The target is a BHLH domain-containing protein from Coniophora puteana.

Target sequence: MNQYPNNPWPNDGPSQGYSYADEREKKKQTQAQYRDEERQLIRRLQVLTGSPDKRATVLQKSADQMEDLVCKVKQLTQENQVLKAQLERLSAEHQQLQIMVQQQQPQAQHGGWDQTYHRH

Starting minibinder sequence: SYEEIKRGKDRIARKMERLNRKLKEYQEKVAAFKAGGKELLKELKERFKEIEKIIEELEKSNPERKIIARIFNRILKVVLENLSLVEKILNA

Predicted complex (target, then binder):
């Protein structure tokens, strides 16, 4: 049974000699256990400090702000990759156009390219 | 021929202008993120210093609360590891 909650890509790539889907699912379970454990520990701290809004709330708010930073880093990294790909594609188009210009404008000058063979 | 080359030059010029706007917007996003992120990291470090003091008080006040202090230290270490990763990106 392959119950992936929100996996938008096929992570069942056929490239693995052993079950790649099992290893990826194991990593997801481990990360989910850490997040659940953190929530429970924060809840217990709120109860035990006697000032649940001040100190436990600060830790929870700090964790939320940290997750927001990580999410923004991921978004900026993805945008960087998109912009790099667009630049590479545009550079290739520009280079192709320069080749076409040289083939149509043999000005190398005023007759330089065929007459280069005359210099000998 | 010549008209195809001219249309190609015009197409590339428009794409370059759009790409330059996207690059400028991206650079502004990165600058805003670095400025806000550095300020947030400073606040988070100050908050974690306060939390460390609470952990020290829990360790001194009651032996049963030493277990809570250990749990708090484990959470703090995980958060600090993520903070270190974000800090490297903000300073790069």
């Amino acid at each position: 049974m392959n119950q992936y909650p929100n996996n938008p890509w096929p992570n069942d790539g056929p490239s693995q000699g052993y079950s790649y889907a099992d290893e990826r699912e194991k990593k997801k379970q481990t990360q989910a256990q850490y997040r659940d454990e953190e929530r429970q520990l924060i809840r217990r701290l709120q109860v035990l400090t006697g000032s649940p809004d001040k100190r436990a709330t600060v830790l929870q708010k700090s964790a939320d702000q940290m997750e927001d930073l990580v999410c923004k880093v991921k978004q900026l990294t993805q945008e960087n990759q998109v912009l790099k790909a667009q630049l590479e594609r545009l550079s290739a188009e520009h280079q192709q156009l320069q080749i076409m210009v040289q083939q149509q404008q043999p000005q190398a000058q005023h007759g330089g390219w065929d007459q280069t063979y005359h210099r000998h | 021929s010549y008209e195809e080359i001219k249309r190609g030059k015009d197409r590339i010029a428009r794409k370059m202008e759009r790409l330059n706007r996207k690059l400028k917007e991206y650079q502004e996003k990165v600058a805003a993120f670095k400025a806000g992120g550095k300020e947030l990291l400073k606040e988070l470090k100050e908050r974690f210093k306060e939390i460390e003091k609470i952990i020290e008080e829990l360790e001194k006040s009651n032996p049963e609360r030493k277990i809570i202090a250990r749990i708090f230290n484990r959470i703090l270490k995980v958060v600090l590891e993520n903070l270190s990763l974000v800090e490297k990106i903000l300073n790069a």

Every structure and outcome here reflects a computed view of the interface, not a laboratory measurement.

## Round 1: Y26T+L83F+V86I

Binder Tyr26 lies against target Leu76, Glu79, Asn80 and Leu83, hydrogen-bonding to Asn80 and the Leu76 backbone. The binder's own Leu83 rests on target Met66, and Val86 grazes target Met66 and Val70. The call for Y26T+L83F+V86I is that predicted binding is up, and this becomes the working design.

The pose shifts: Thr26 keeps target Leu76 and Asn80, Ile86 settles against Met66 and Val70, and Phe83 finds no steady partner. Closer hydrophobic packing may help, but no substitution can be credited alone.

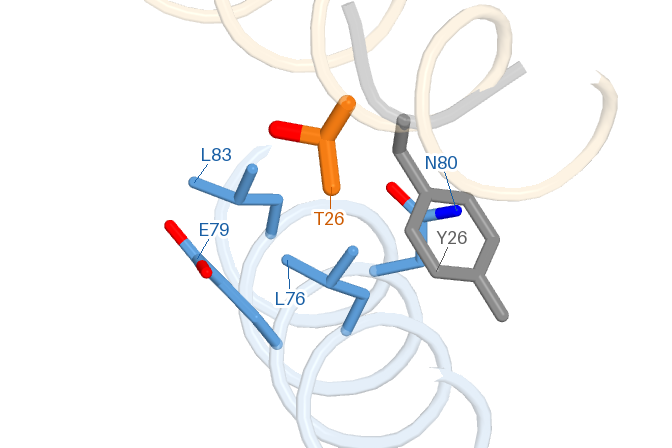
Y26T beside target Leu76, Glu79, Asn80 and Leu83, with the old side chain gray, the new one orange and target residues blue. In every panel, a dashed line is a polar contact in that particular model; the description keeps to bonds found in a majority of the models.

## Round 2: K29Q

Binder Lys29 now only brushes target Leu76. With K29Q, the binder is predicted to bind as before. Glutamine makes the same marginal contact, suggesting that the charge matters little in this pose. Lys29 stays.

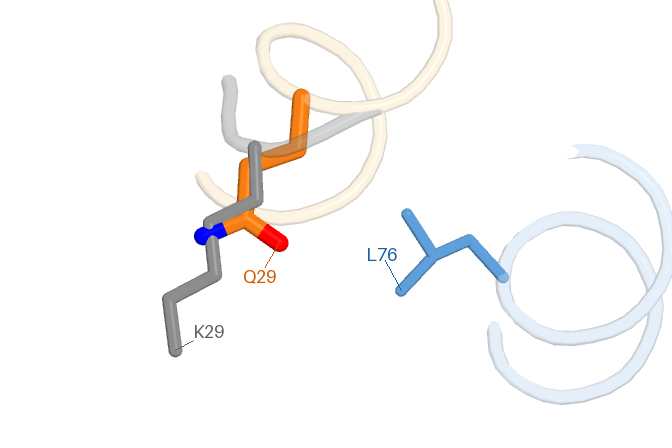
K29Q beside target Leu76.

## Round 3: G37M

Binder Gly37 sits just within reach of target Met66 and Leu69. G37M seems to hurt predicted binding and is dropped. Methionine meets target Leu69, but binder Glu50 loses target Leu48, so the added bulk may disturb the fit farther along the helix.

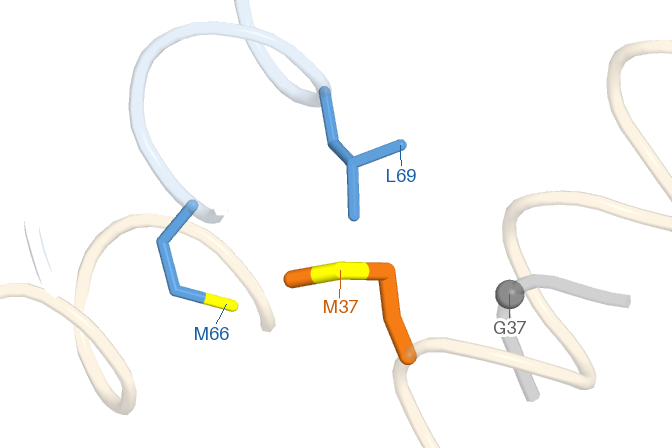
G37M with target Met66 and Leu69.

## Round 4: Y2R

Binder Tyr2 covers target Val101, Gln104, Gln105 and Pro106, where the target helix ends. For Y2R, computed binding is down, and tyrosine stays. The variant cannot be placed reliably, though a flexible, charged side chain plausibly suits valine and proline less well than an aromatic ring does.

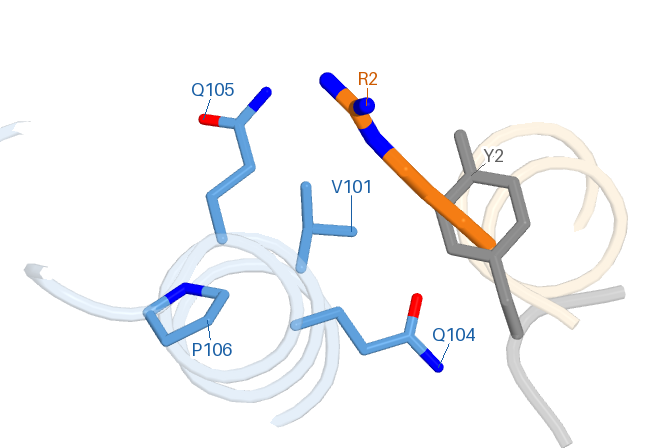
Y2R with target Val101, Gln104, Gln105 and Pro106.

## Round 5: L58F

Leu58, late in the binder's first helix, contacts target Leu41. Carrying L58F, the binder is expected to bind about as readily, and the working design stands. Phenylalanine has no stable partner, and binder Glu50 and Ile54 lose packing with target Leu41, Arg44 and Leu48. These contacts appear dispensable here.

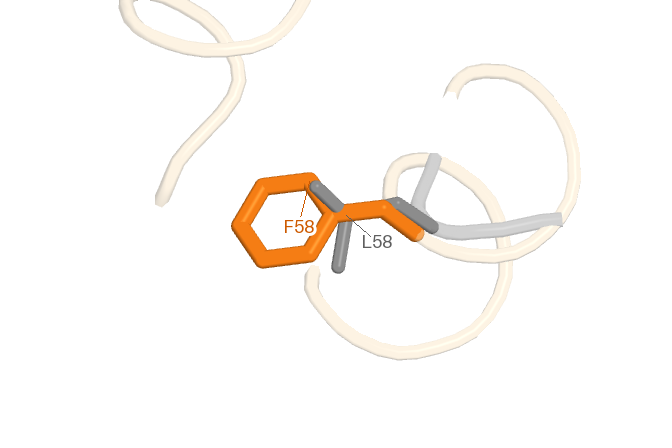
L58F, with no target residue near enough to draw.

## Round 6: R47Y

Binder Arg47 hydrogen-bonds to the backbone of target Leu48. R47Y seems not to matter for modelled binding and is not kept. Tyrosine only skims target Leu45 and Leu48, and binder Arg65 loses its salt bridge to target Glu38, so neither polar link looks essential.

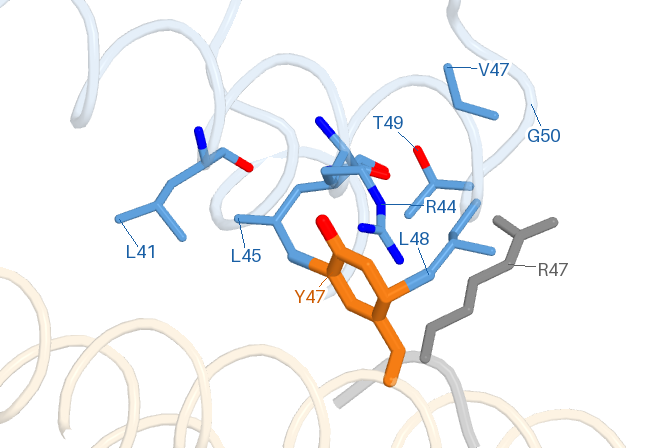
R47Y near target Leu41, Arg44, Leu45 and Leu48.

## Round 7: E64L

Glu64, in the loop between the binder's helices, has no lasting target contact. The prediction for E64L is that binding is down, so glutamate remains. Leucine finds no partner either, while binder Glu57 loses its salt bridge to target Arg44. The local contacts do not explain the result.

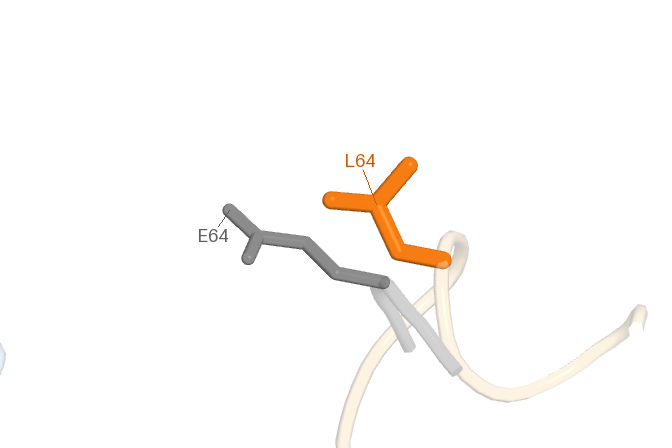
E64L, with no target residue in drawing range.

## Round 8: L41F+E57H+F83A

Binder Leu41 touches target Met66, binder Glu57 pairs with target Arg44, and binder Phe83 has no steady partner. With L41F+E57H+F83A, the binder is predicted to bind less readily, and the set is discarded. No dependable pose emerges. Crowding, a lost charge pair or lost hydrophobic bulk could each contribute.

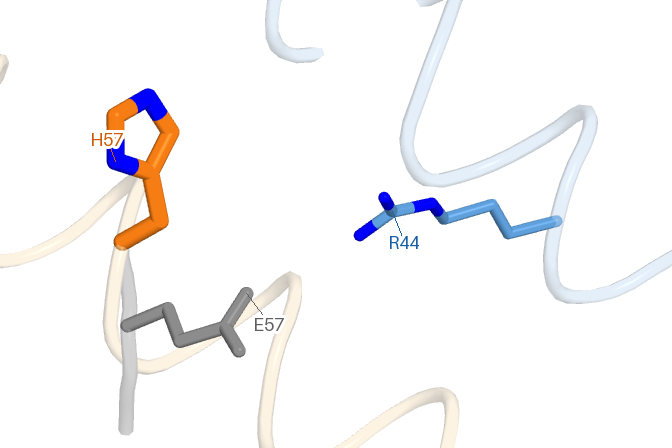
E57H laid onto the earlier pose, beside target Arg44.

## Round 9: K9Y

Binder Lys9 stretches along target His94, Leu97, Gln98 and Val101. K9Y appears to harm computed binding, and lysine is retained. The new contacts are uncertain, but a rigid ring may fit poorly where a slender chain follows the helix surface.

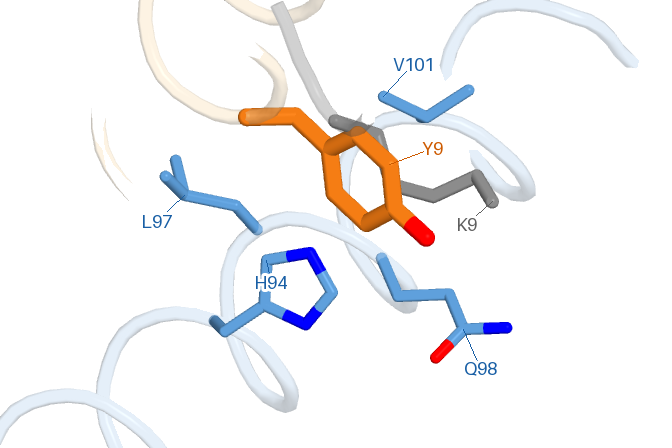
K9Y with target His94, Leu97, Gln98 and Val101.

## Round 10: K9E+L58F+I89L

Binder Lys9 occupies that same patch, while Leu58 meets target Leu41 and Ile89 meets target Val70 and Lys74. The call for K9E+L58F+I89L is lower predicted binding, so none is kept. The pose is unresolved. Since L58F alone is about neutral, suspicion falls on K9E, I89L or the combination.

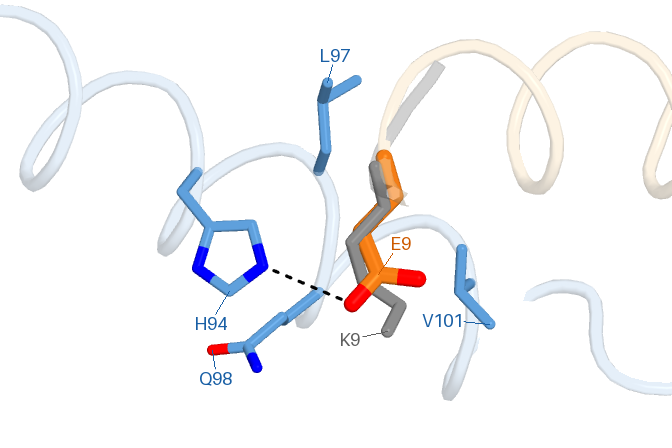
K9E with target His94, Leu97, Gln98 and Val101.

## Round 11: V30L

Binder Val30, midway along the first helix, rests on target Leu76. With V30L, the binder is predicted to bind more readily, and the substitution joins the working design.

Leucine spans target Val73 and Leu76, and binder Thr26 gains target Glu79. The longer side chain probably buries more of this nonpolar surface, outweighing contacts lost with target Arg44 and Tyr34.

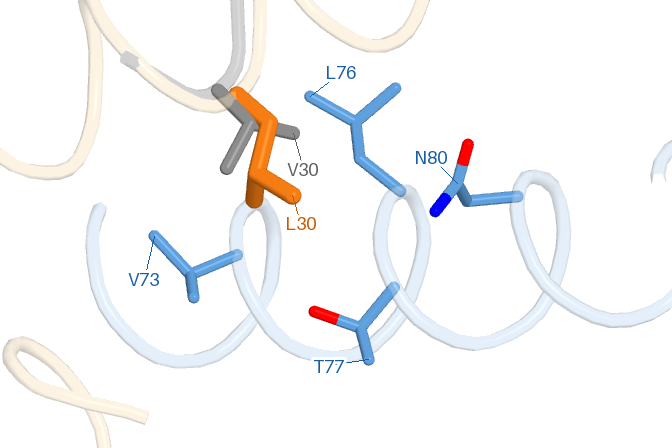
V30L with target Val73, Leu76, Thr77 and Asn80.

## Round 12: M16L+F33P+N62D

Binder Met16 nestles among target Leu87, Leu90, Ser91 and His94, and binder Phe33 covers target Leu69, Lys72 and Leu76. Asn62, in the binder's loop, has no steady contact. M16L+F33P+N62D seems to hurt predicted binding severely and is set aside.

No trustworthy pose results. Proline lacks the backbone hydrogen a helix needs and is a natural suspect, although its effect is not isolated.

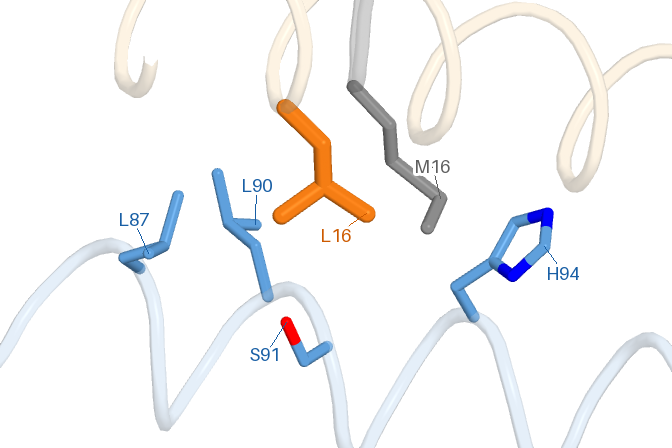
M16L with target Leu87, Leu90, Ser91 and His94.

## Round 13: L30A

Binder Leu30 bridges target Val73 and Leu76. For L30A, modelled binding is sharply down, and leucine stays. Alanine reaches only Leu76, and binder Phe72 loses target Leu45. Alanine, valine and leucine together suggest that reach across this hydrophobic patch matters.

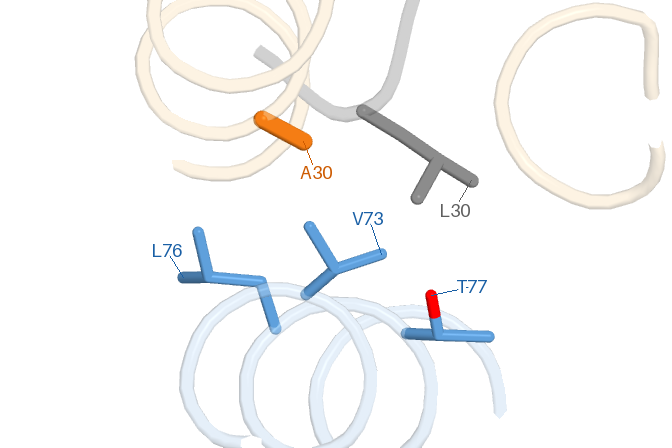
L30A with target Val73, Leu76 and Thr77.

## Round 14: F33V

Binder Phe33 lies over target Leu69, Lys72 and Leu76. With F33V, the binder is expected to bind more readily, and the working design takes the substitution.

Valine keeps target Leu69 and Lys72, while binder Phe48, Ile54 and Ile68 gain target Ser62, Arg55 and Leu45, respectively. A smaller side chain that leaves the helix backbone intact may let distant parts seat better.

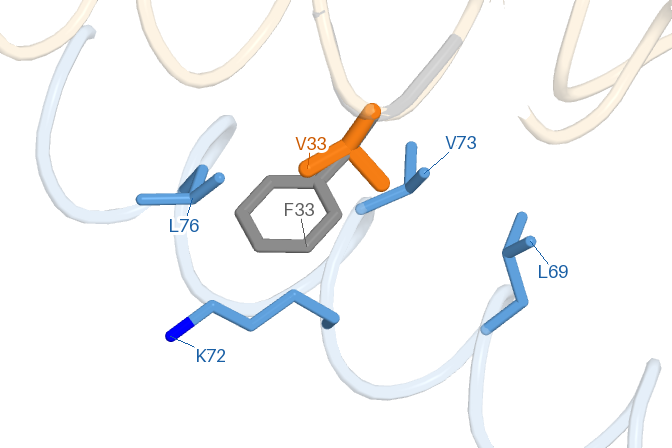
F33V with target Leu69, Lys72, Val73 and Leu76.

## Round 15: E87D

Glu87, in the binder's second helix, makes no persistent target contact. E87D seems to make no difference to predicted binding and is not adopted. Aspartate keeps the charge and likewise has no partner, which probably explains the tolerance.

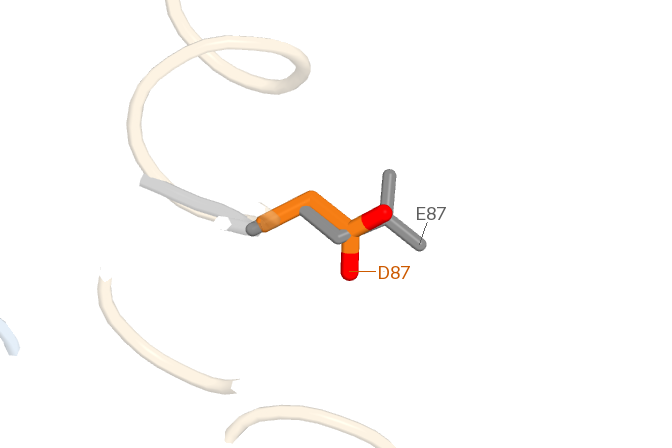
E87D, with no target residue close enough to show.

## Round 16: L30V+F48I+N82I

Binder Leu30 contacts target Val73 and Leu76, Phe48 meets target Leu59 and Ser62, and Asn82 meets target Gln31 and Tyr34. The call for L30V+F48I+N82I is a large fall in predicted binding, and the working design stands.

In a shifted pose, Val30 loses target Val73, Ile48 scarcely reaches Leu59, and Ile82 disengages. Binder Ile68 and Phe72 also lose contacts. Reversing V30L probably costs something, but the shares cannot be separated.

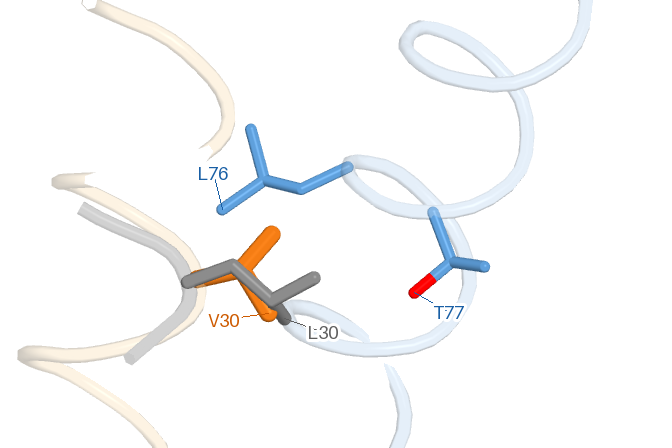
L30V with target Leu76 and Thr77.

## Round 17: L90I

Binder Leu90 lightly touches target Met66, Leu69 and Val73. With L90I, the binder is modelled to bind much as before, so leucine remains. Isoleucine engages target Leu69, and binder Arg47 gains hydrogen bonds to target Ser62 and Gln65. Binder Val33, Leu40 and Leu41 lose packing, perhaps cancelling those gains.

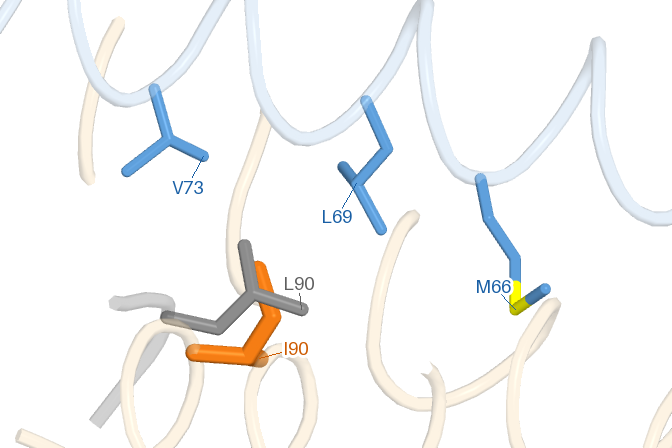
L90I with target Met66, Leu69 and Val73.

## Round 18: I5L+T26L+E87D

Binder Ile5 sits against target Leu97, Met100 and Val101, and Thr26 against target Glu79 and Asn80; binder Glu87 has no steady partner. I5L+T26L+E87D seems to weaken predicted binding and is dropped.

Leu5 retains only target Met100, Leu26 adds target Leu76, and other contacts rearrange. As E87D alone is about neutral, the cost likely involves one or both leucines.

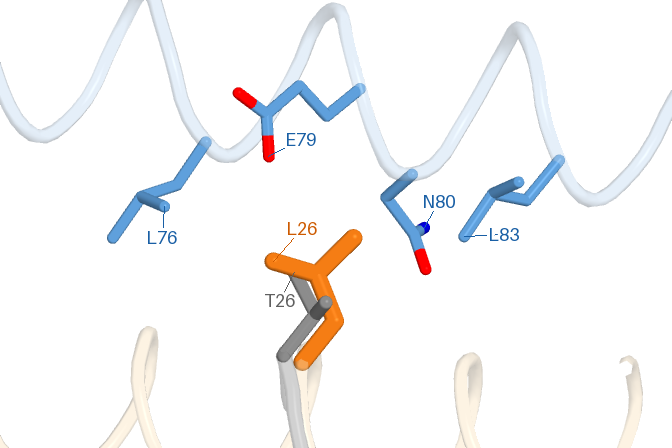
T26L with target Leu76, Glu79, Asn80 and Leu83.

## The resulting design

The best design is that of round 14, carrying Y26T+V30L+F33V+L83F+V86I. It is predicted to bind far better than the start, with moderate confidence in the modelled interface.

Final sequence: SYEEIKRGKDRIARKMERLNRKLKETQEKLAAVKAGGKELLKELKERFKEIEKIIEELEKSNPERKIIARIFNRILKVVLENFSLIEKILNA

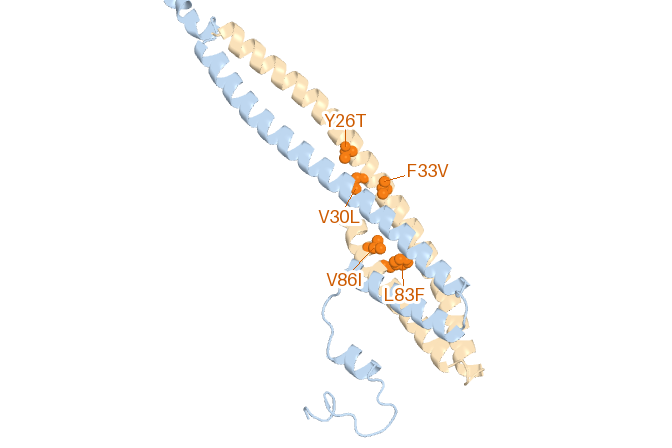
The whole complex, with the target pale blue, the binder pale orange and side chains that differ from the start as orange spheres.

## What the target wants

The predictions favor a long, mostly hydrophobic seam along the target's helical surface. The clearest preferences are at binder position 30, where leucine reaches both target Val73 and Leu76, and position 33, where compact valine does better than phenylalanine against target Leu69 and Lys72. Toward the target's C-terminal end, they favor the binder's aromatic Tyr2 and slender Lys9, which hydrogen-bonds to target Gln98 in the final model.

Binder Ile5, Met16, Thr26, Phe48, Asn82 and Ile86 extend the seam, as does Phe83, which ends up against target Ser62, Ala63 and Met66. Support for these comes only from contacts and combined substitutions. Binder Ile71, Phe72 and Ile75 add untested nonpolar packing between target Leu41 and Leu59.

In the binder, the predictions argue against shortening Leu30, and against arginine at 2, tyrosine at 9, methionine at 37, leucine at 64 and probably proline at 33. A new local contact is not enough, since the favored side chains appear to be those that also let the rest of the seam stay closed.